# Fitting a nanobody to a DUF3024 protein

How does a binder cover exposed methionines and aromatic rings while also satisfying the polar backbone between them? That is the problem posed by this site on a DUF3024 domain-containing protein from Flavobacteriaceae, where strands, loops and the end of the chain share one surface. Every structure and binding outcome here comes from prediction, and none has been measured.

The target: MQIDLVSKLTHDYLASRLAPNQKKEDQNIFFTYENQTLEIYSIMEGFDGTSVKFPNAKAKRIKSKGIWKVYCMGQSMKWELYKPHSEVKDINEFLKLIDKDKYTMFWS

The starting nanobody: QVQLQESGGGLVQAGGSLRLSCAASAALSTPYLLGWYRQAPGKERAAAAAAGSGGNSWAADSVKGRFTISRDNAKNTVYLQMNSLKPEDTAVYYCAAFDIGTGHYDYWGQGTQVTVSS

Predicted complex (target, then binder):
């Protein structure tokens, strides 16, 4: 099965985020890509058997405009447009933007 | 080694409010979420709310709209404002530092009791 380019680039980026000393089995950052929406999240496992997605970053493709809108989770606890840079042209630009994380909104 | 110290717990009537504080002995920034976990009688600890250094936050559905988390990086402190408290919010509330990259809870506080009477 052919994997789409968005998923491949995102997977490769997340793999590159492992610290030099970090064990691969400790990777705790994941993504979904469906319905033109990329969501990146971390898992907080409760001791009660539940698990919780902590939302890190979101990009939504707007095909008619050829752009992606960028979202962060703010204090409202809802996805908000990332005001410092709310639009990017492609996924590579999105991944670079969240990697820089100039205002510490995506990775804590 | 970082130590977390909770304060602000106590007894309150249903519908009331409490404000919890958690002070860290040193700065905890990326990749740490500072958060609140609660353990009700007879249950395991469950995540209630968490905040990153830039203000990004999360809260469990059971407390969303009633609890607000905030973080003061200059004081190395996270706050949990709990409004419209219900008896089911009765629990020991723990502060914890969670590394989002590894999934590990690296630091825990001792807990503070919140009791909500009907």
């Amino acid at each position: 099965m052919q994997i789409d380019l968005v998923s491949k680039l995102t997977h490769d980026y997340l793999a590159s985020r492992l610290a030099p000393n970090q064990k691969k089995e400790d990777q705790n950052i994941f993504f979904t890509y469906e319905n033109q929406t990329l969501e990146i999240y971390s898992i907080m496992e409760g001791f009660d058997g539940t698990s919780v997605k902590f939302p890190n970053a979101k990009a939504k493709r707007i095909k008619s405009k050829g752009i992606w809108k960028v979202y962060c989770m703010g204090q409202s606890m809802k996805w908000e447009l990332y005001k410092p840079h709310s639009e990017v042209k492609d996924i590579n630009e999105f991944l670079k933007l969240i990697d820089k994380d100039k205002y510490t909104m995506f990775w804590s | 080694q970082v130590q977390l110290q909770e304060s602000g717990g106590g007894l309150v009537q249903a519908g009331g409010s409490l404000r919890l504080s958690c002070a860290a002995s040193a700065a905890l920034s990326t990749p740490y979420l500072l958060g609140w976990y609660r353990q009700a009688p007879g249950k395991e600890r469950a995540a209630a709310a968490a905040a990153g250094s830039g203000g990004n936050s999360w809260a469990a559905d059971s407390v969303k709209g009633r609890f607000t988390i905030s973080r003061d990086n200059a004081k190395n402190t996270v706050y949990l404002q709990m409004n419209s408290l219900k008896p089911e919010d009765t629990a020991v509330y723990y502060c914890a530092a969670f590394d989002i990259g590894t999934g590990h809870y690296d630091y825990w506080g001792q807990g503070t009791q919140v009791t909500v009477s009907s």

At the outset, the binder's Leu33, Ala50, Trp58 and Phe98 gather around the target's Met44. Its framework meets the target's Phe47, while its binding loops, CDR1 to CDR3, reach the target's last residues, Trp107 and Ser108. Each variant is built from, and compared with, the best design so far, which we call the incumbent.

## The loops and the target's strands

Any predicted binding penalty from proline 31 to serine, asparagine 56 to arginine and isoleucine 100 to methionine? None; it's a bonus, and this variant becomes the incumbent.

The binder's Asn56 rested on the target's Phe54. Arg56 reaches farther, hydrogen bonding to the target's Asn56 and Pro55 backbone and lying against its Met73 and Met77. Arginine suits such mixed surroundings, having a hydrocarbon stem and a polar tip. Position 100 moves from the target's Asn28 and Trp107 to its Ser42, Phe54 and Ser108, while Ser31 settles against that tryptophan. The three substitutions share the credit.

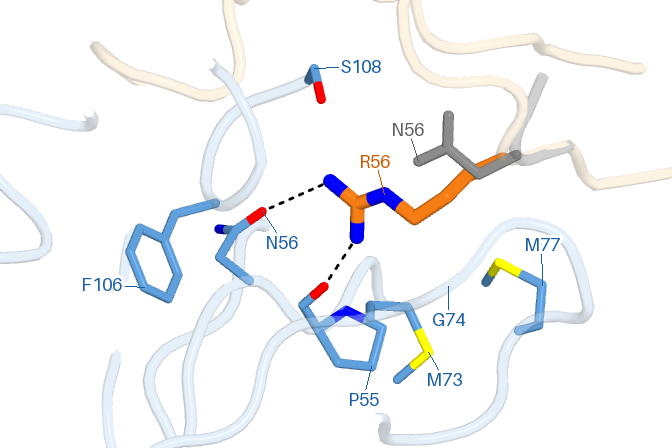
Asparagine 56 to arginine near target Pro55, Asn56, Met73 and Met77, with the old binder laid onto the new pose, the old side chain gray, the new orange and the target blue. The close-ups each come from a single predicted structure, whose polar contacts are dashed; the text follows the consensus of the predictions, so the two can differ.

Do threonine 30 to serine, alanine 50 to glutamate and serine 57 to tyrosine give better predicted affinity than the incumbent has? No, far poorer affinity.

No reliable pose emerges, so we must reason from the incumbent, where Thr30 touches the target's Thr104, Ser57 grazes its Met77 and Ala50 sits against its Met44. A carboxylate beside Met44 is a plausible culprit, since burying a charge is costly.

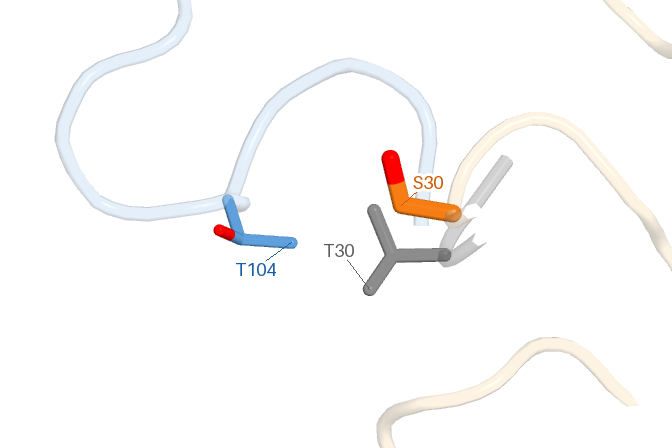
Threonine 30 to serine beside target Thr104, with the variant laid onto the earlier design's pose.

Would glycine 101 to lysine and tyrosine 105 to phenylalanine disrupt binding? No, they enhance predicted binding, and both carry forward.

Lys101 keeps glycine's backbone hydrogen bond to the target's Arg17 and adds packing against that residue and the target's Trp107. Phe105 gives up a hydrogen bond to the target's Glu45 backbone but still covers its Met44 and Phe47. The ring seems to matter more here than the hydroxyl.

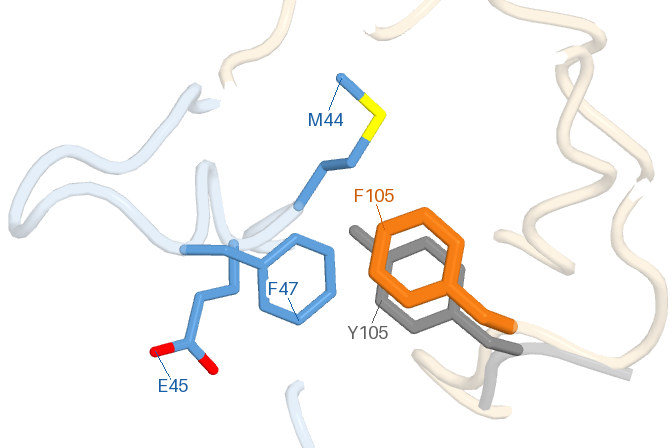
Tyrosine 105 to phenylalanine beside target Met44, Glu45 and Phe47.

Is binding lost with tryptophan 58 to histidine, methionine 100 to leucine and histidine 104 to serine? Yes, predicted binding declines, and the incumbent stays.

His58 retains the target's Val52 but no longer reaches its Phe54. Leu100 holds the target's Trp107 and Ser108 while leaving its Ser42 and Phe54, and Ser104 only brushes its Gln22. Each new side chain is shorter, so lost reach is a reasonable explanation.

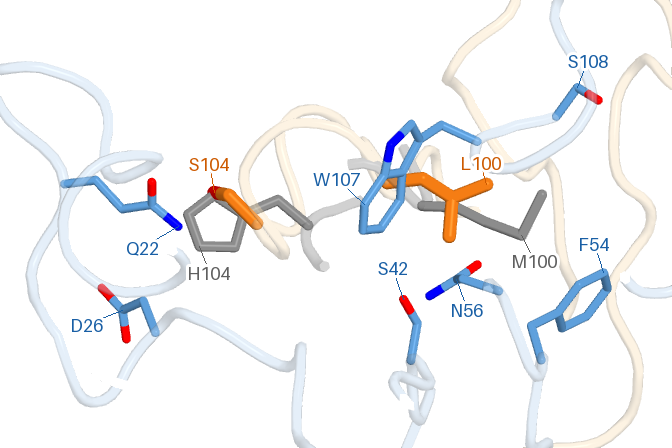
Methionine 100 to leucine and histidine 104 to serine, with target Gln22, Ser42, Phe54 and Trp107.

Do serine 31 to alanine, leucine 33 to glutamate and phenylalanine 98 to methionine disrupt association? Yes, predicted association is severely disrupted.

The variant cannot be placed with confidence. In the incumbent, Ser31 hardly meets the target, but Leu33 lies on its Phe54 and Phe98 spans its Ser42, Ile43 and Met44. Adding a charge and removing a ring probably spoils this largely nonpolar patch.

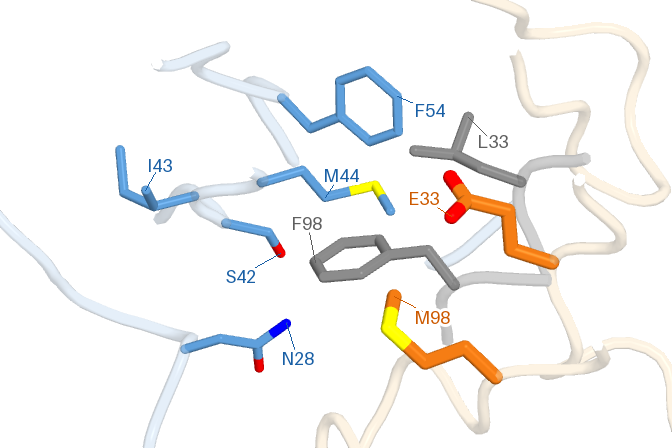
Phenylalanine 98 to methionine and leucine 33 to glutamate, with target Ser42, Ile43, Met44 and Phe54.

## CDR3 and its neighbours

Could you tell me whether serine 31 to isoleucine, lysine 101 to arginine and histidine 104 to serine improve affinity? No, predicted affinity drops sharply.

Ile31 gains packing on the target's Trp107, but position 101 leaves that ring and the target's Arg17 for a backbone bond with its Asn28. Ser104 lets go of the target's Gln22. CDR3 appears to shift, though we cannot pin that on one substitution.

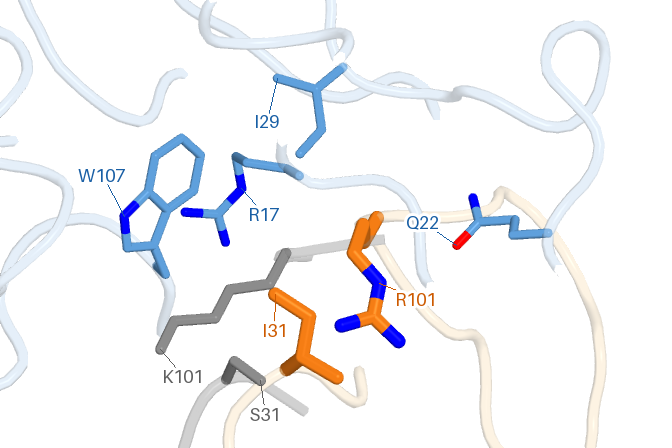
Lysine 101 to arginine and serine 31 to isoleucine, with target Arg17, Gln22 and Trp107.

Any predicted penalty from serine 53 to threonine, threonine 102 to serine and phenylalanine 105 to leucine? Yes, a large one.

Thr53 gains a backbone bond with the target's Ser108, but position 102 loses its bond to the target's Gln22. Leu105 finds no lasting contact where phenylalanine covered the target's Met44 and Phe47. The framework also rearranges around that Phe47, suggesting that the binder's ring helps set the pose.

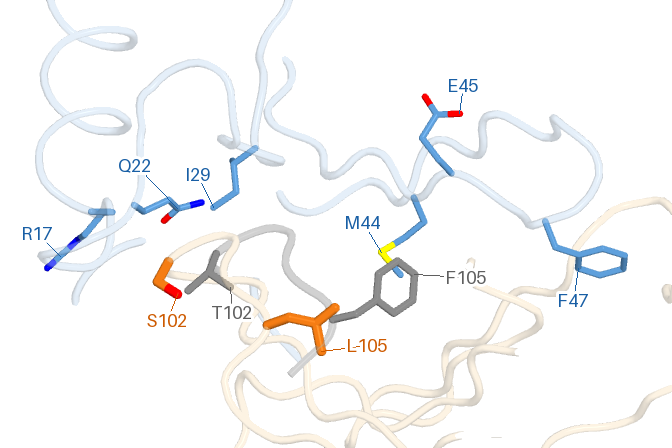
Threonine 102 to serine and phenylalanine 105 to leucine, with target Gln22, Met44 and Phe47.

Do arginine 56 to tyrosine, serine 57 to isoleucine and histidine 104 to isoleucine give better affinity than the incumbent has? No, computed affinity is much poorer.

Tyr56 lies against the target's Phe54 and Met77 but makes none of arginine's hydrogen bonds, and Ile57 finds no steady partner. Ile104 spreads from the target's Gln22 onto its Leu18, Asp26 and Gln27. That extra packing apparently cannot repay the lost polar contacts.

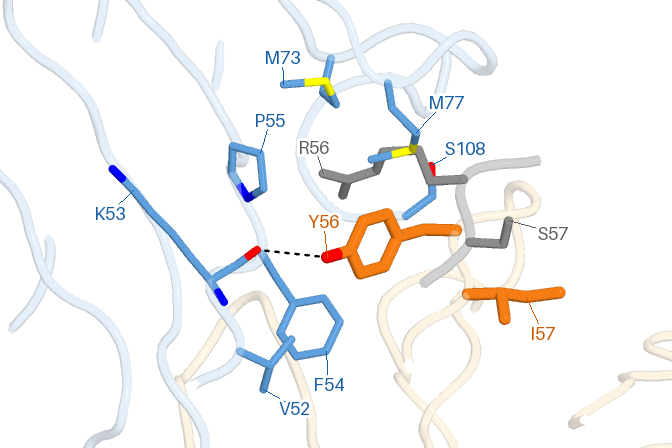
Arginine 56 to tyrosine and serine 57 to isoleucine, with target Phe54, Pro55, Met73 and Met77.

Would leucine 33 to isoleucine, phenylalanine 98 to isoleucine and histidine 104 to lysine disrupt binding? Yes, modelled binding is badly disrupted.

Ile33 scarcely reaches the target's Phe54, Ile98 keeps its Met44 but loses its Ser42 and Ile43, and Lys104 draws back from its Gln22. Positions 33 and 98 remain hydrophobic, so shape may count as much as oiliness: isoleucine branches close to the backbone and fills space differently.

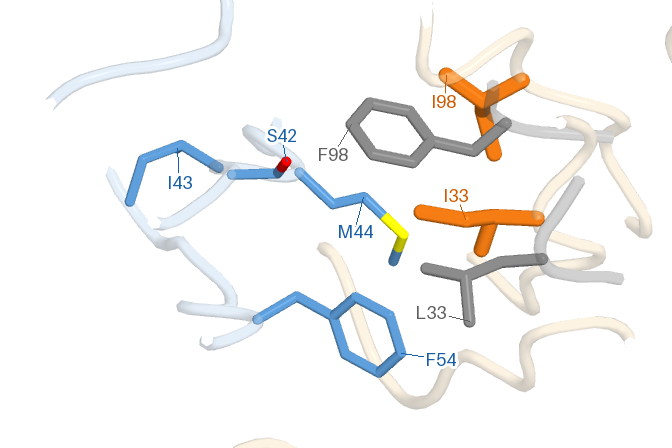
Phenylalanine 98 to isoleucine and leucine 33 to isoleucine, with target Ser42, Ile43, Met44 and Phe54.

## Around the target's C-terminus

Is binding lost with serine 31 to alanine, glycine 54 to alanine and lysine 101 to histidine? Yes, it is predicted to decline.

Ala31 stays marginal. Ala54 keeps the backbone bond with the target's Ser108 and adds another to its Gln75. His101 still bonds to the target's Arg17 but lacks lysine's packing there and on its Trp107. That loss may contribute, as may the broken bond between binder Arg56 and target Asn56.

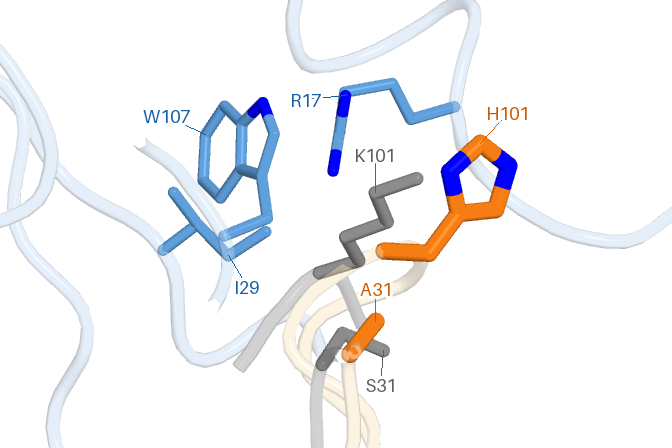
Lysine 101 to histidine and serine 31 to alanine, with target Arg17, Ile29 and Trp107.

Do glycine 52 to serine, lysine 101 to arginine and histidine 104 to arginine disrupt association? No, predicted association is promoted, and we have a new incumbent.

Where glycine only grazed the target's Ser108, Ser52 hydrogen bonds to its backbone. Arg101 stays on the target's Trp107 and forms a salt bridge with its Asp99, despite the like charge of its Arg17 nearby. Arg104 keeps the target's Gln22 and bonds to its Pro20 backbone. Arg101 also appeared in a much poorer variant, so its value may depend on its companions.

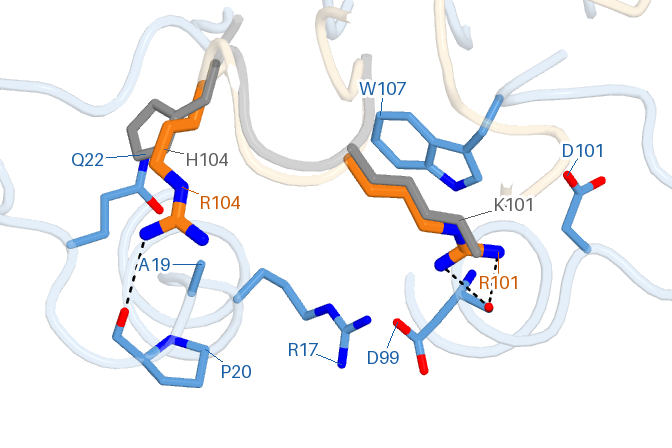
Lysine 101 to arginine and histidine 104 to arginine, with target Arg17, Pro20, Gln22, Asp99 and Trp107.

Would you tell me whether serine 31 to leucine, leucine 33 to tyrosine and glycine 54 to leucine improve affinity? No, expected affinity falls steeply.

There is no trustworthy pose to inspect. All three substitutions add bulk, near the target's Trp107, Phe54 and Ser108 respectively. Crowding is a fair guess, particularly where the binder's Gly54 pairs backbone to backbone with the target's terminus.

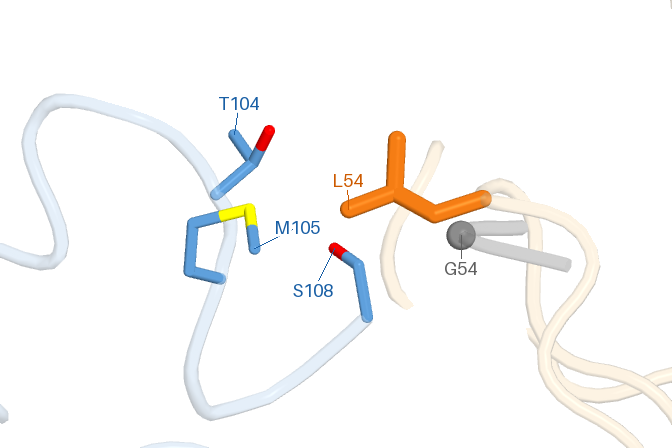
Glycine 54 to leucine beside target Thr104, Met105 and Ser108.

Any predicted penalty from serine 53 to arginine, arginine 56 to leucine and glycine 103 to asparagine? Yes, a heavy one.

Arg53 remains at the fringe. Leu56 still covers the target's Met73 and Met77 but has no polar tip for hydrogen bonding. Asn103 gains contacts with the target's Gln22, Gln27 and Ile29, yet loses glycine's backbone pairing with its Asn28. Once again, particular hydrogen bonds seem to outweigh added packing.

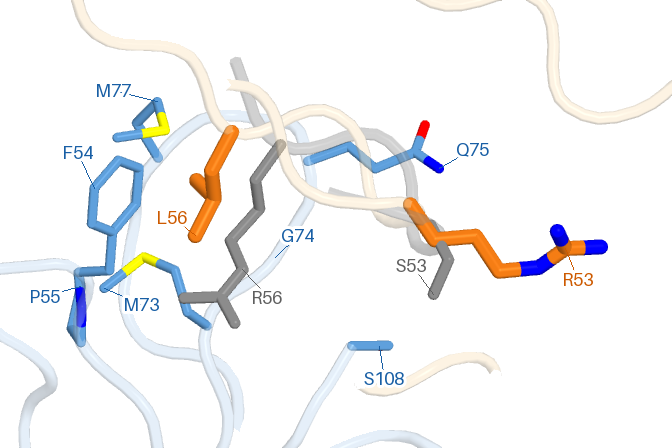
Arginine 56 to leucine and serine 53 to arginine, with target Phe54, Met73, Met77 and Ser108.

Do threonine 30 to alanine and serine 52 to glutamate give better affinity than the incumbent has? No, predicted affinity is far poorer.

The pose is uncertain. Ala30 trims a side chain that touched the target's Thr104, while Glu52 replaces the small hydrogen bond donor beside its Ser108 with a longer, negative group. Repulsion from the carboxylate that ends the target chain is one possible cause.

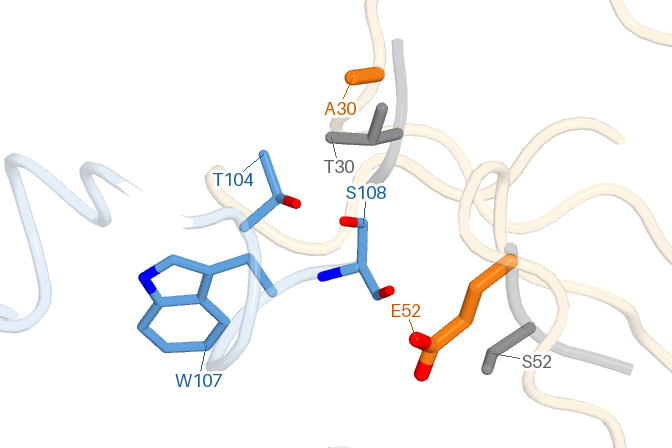
Threonine 30 to alanine and serine 52 to glutamate, with target Thr104, Trp107 and Ser108.

## CDR2 and the strand surface

Would leucine 34 to methionine, tryptophan 58 to asparagine and aspartate 99 to asparagine disrupt binding? No, they enhance modelled binding, and all three join the incumbent.

Asn58 preserves tryptophan's contacts with the target's Val52 and Phe54, adds its Met77 and hydrogen bonds to its Lys53 backbone. A small amide can pair with a strand's exposed backbone, which may be the advantage. Binder positions 34 and 99 make no steady contact before or after, but could help indirectly.

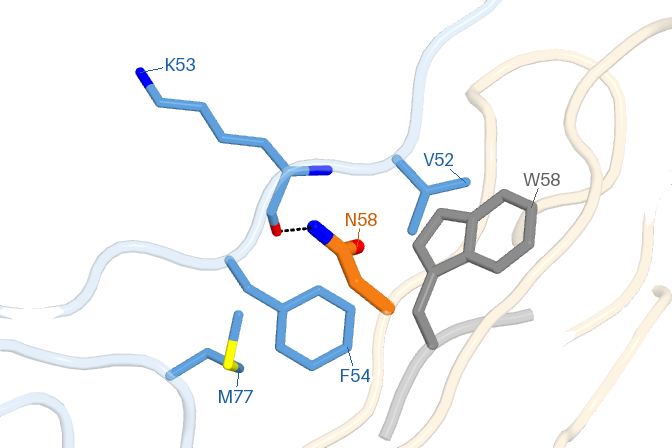
Tryptophan 58 to asparagine among target Val52, Lys53, Phe54 and Met77.

Is binding lost with asparagine 58 to tyrosine, glycine 103 to leucine and phenylalanine 105 to leucine? Yes, predicted binding declines greatly.

Tyr58 touches only the target's Phe54, forfeiting the bond to its Lys53. Leu103 abandons the backbone pairing with the target's Asn28, and Leu105 falls away from its Met44. Glycine may permit a turn at position 103 that larger residues resist.

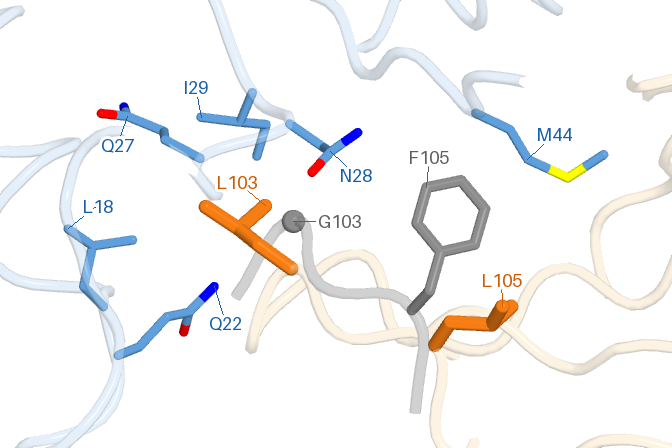
Glycine 103 to leucine and phenylalanine 105 to leucine, with target Gln22, Asn28, Ile29 and Met44.

Do leucine 33 to tyrosine, serine 52 to threonine and serine 57 to arginine disrupt association? Yes, computed association is strongly disrupted.

Thr52 retains the bond to the target's Ser108, and Arg57 stays peripheral. Tyr33 keeps the target's Phe54 but loses its Met44, as does the binder's Phe98. Perhaps the larger ring at position 33 disturbs packing around that methionine.

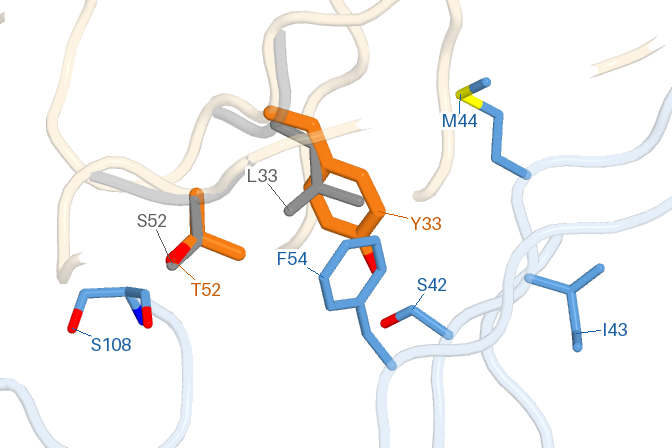
Leucine 33 to tyrosine and serine 52 to threonine, with target Met44, Phe54 and Ser108.

Can you tell me whether serine 53 to glycine and arginine 56 to glycine improve affinity? No, predicted affinity drops.

Position 53 hardly engages either way. In this incumbent, Arg56 lies across the target's Phe54, Met73, Gly74 and Met77 and bonds to its Ser108 backbone. Gly56 leaves only glancing contacts, which probably explains the decline.

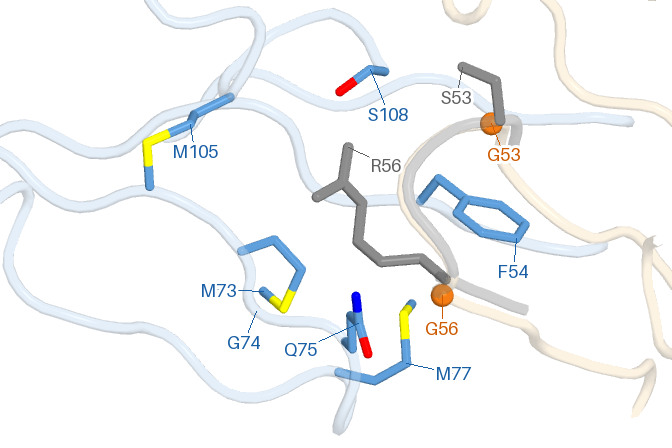
Arginine 56 to glycine and serine 53 to glycine, with target Phe54, Met73, Met77 and Ser108.

Any predicted penalty from threonine 30 to isoleucine, alanine 50 to valine and serine 57 to aspartate? Yes, a penalty, so the incumbent stands.

Ile30 packs more closely against the target's Thr104 and Ser108, and Asp57 remains marginal. Val50 keeps the target's Met44 but trades its Phe54 for its Val52, and the binder's Asn58 also leaves that ring. Other binder residues gain contact with it, so the contacts offer no clear explanation.

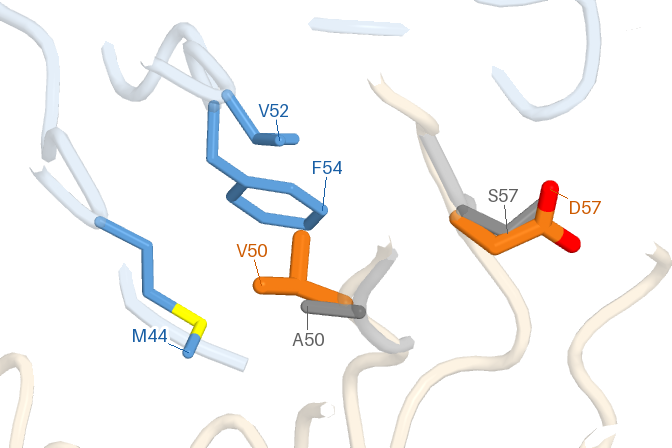
Alanine 50 to valine and serine 57 to aspartate, with target Met44, Val52 and Phe54.

## The whole interface

The best design is the variant that introduces Met34, Asn58 and Asn99. It inherits Ser31, Ser52, Arg56, Met100, Arg101, Arg104 and Phe105. Its interface is confidently modelled, and it is predicted to bind far better than the starting nanobody.

Its sequence: QVQLQESGGGLVQAGGSLRLSCAASAALSTSYLMGWYRQAPGKERAAAAAASSGGRSNAADSVKGRFTISRDNAKNTVYLQMNSLKPEDTAVYYCAAFNMRTGRFDYWGQGTQVTVSS

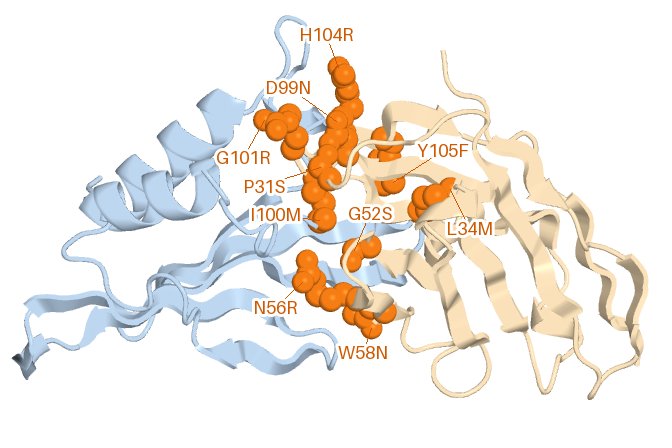
The final complex, with the target pale blue, the binder pale orange and side chains that differ from the start as orange spheres.

So what does this target want? Because the substitutions come in groups, each preference is an inference. The predictions favor a closely fitted nonpolar centre, with the binder's Leu33 and small Ala50 on the target's Met44 and Phe54, and the rings of binder Phe98 and Phe105 on that same methionine. Framework Tyr37 and residues 44 to 47 extend the interface along the target's stretch from Met44 to Ser51.

Around that centre, they favor hydrogen bonds to the target's backbone: binder Ser52, Gly54 and Arg56 with its Ser108, Asn58 with its Lys53, and Gly103 with its Asn28. Position 56 does best with both reach and a polar tip, and position 100 with a flexible methionine. Arginine is accommodated at 101 and 104, although the salt bridge from 101 does not persist in the final model.

They disfavor variants that put glutamate at binder positions 33, 50 or 52, reshape Leu33, remove the rings at 98 or 105, replace Arg56, or add bulk at Gly54 or Gly103.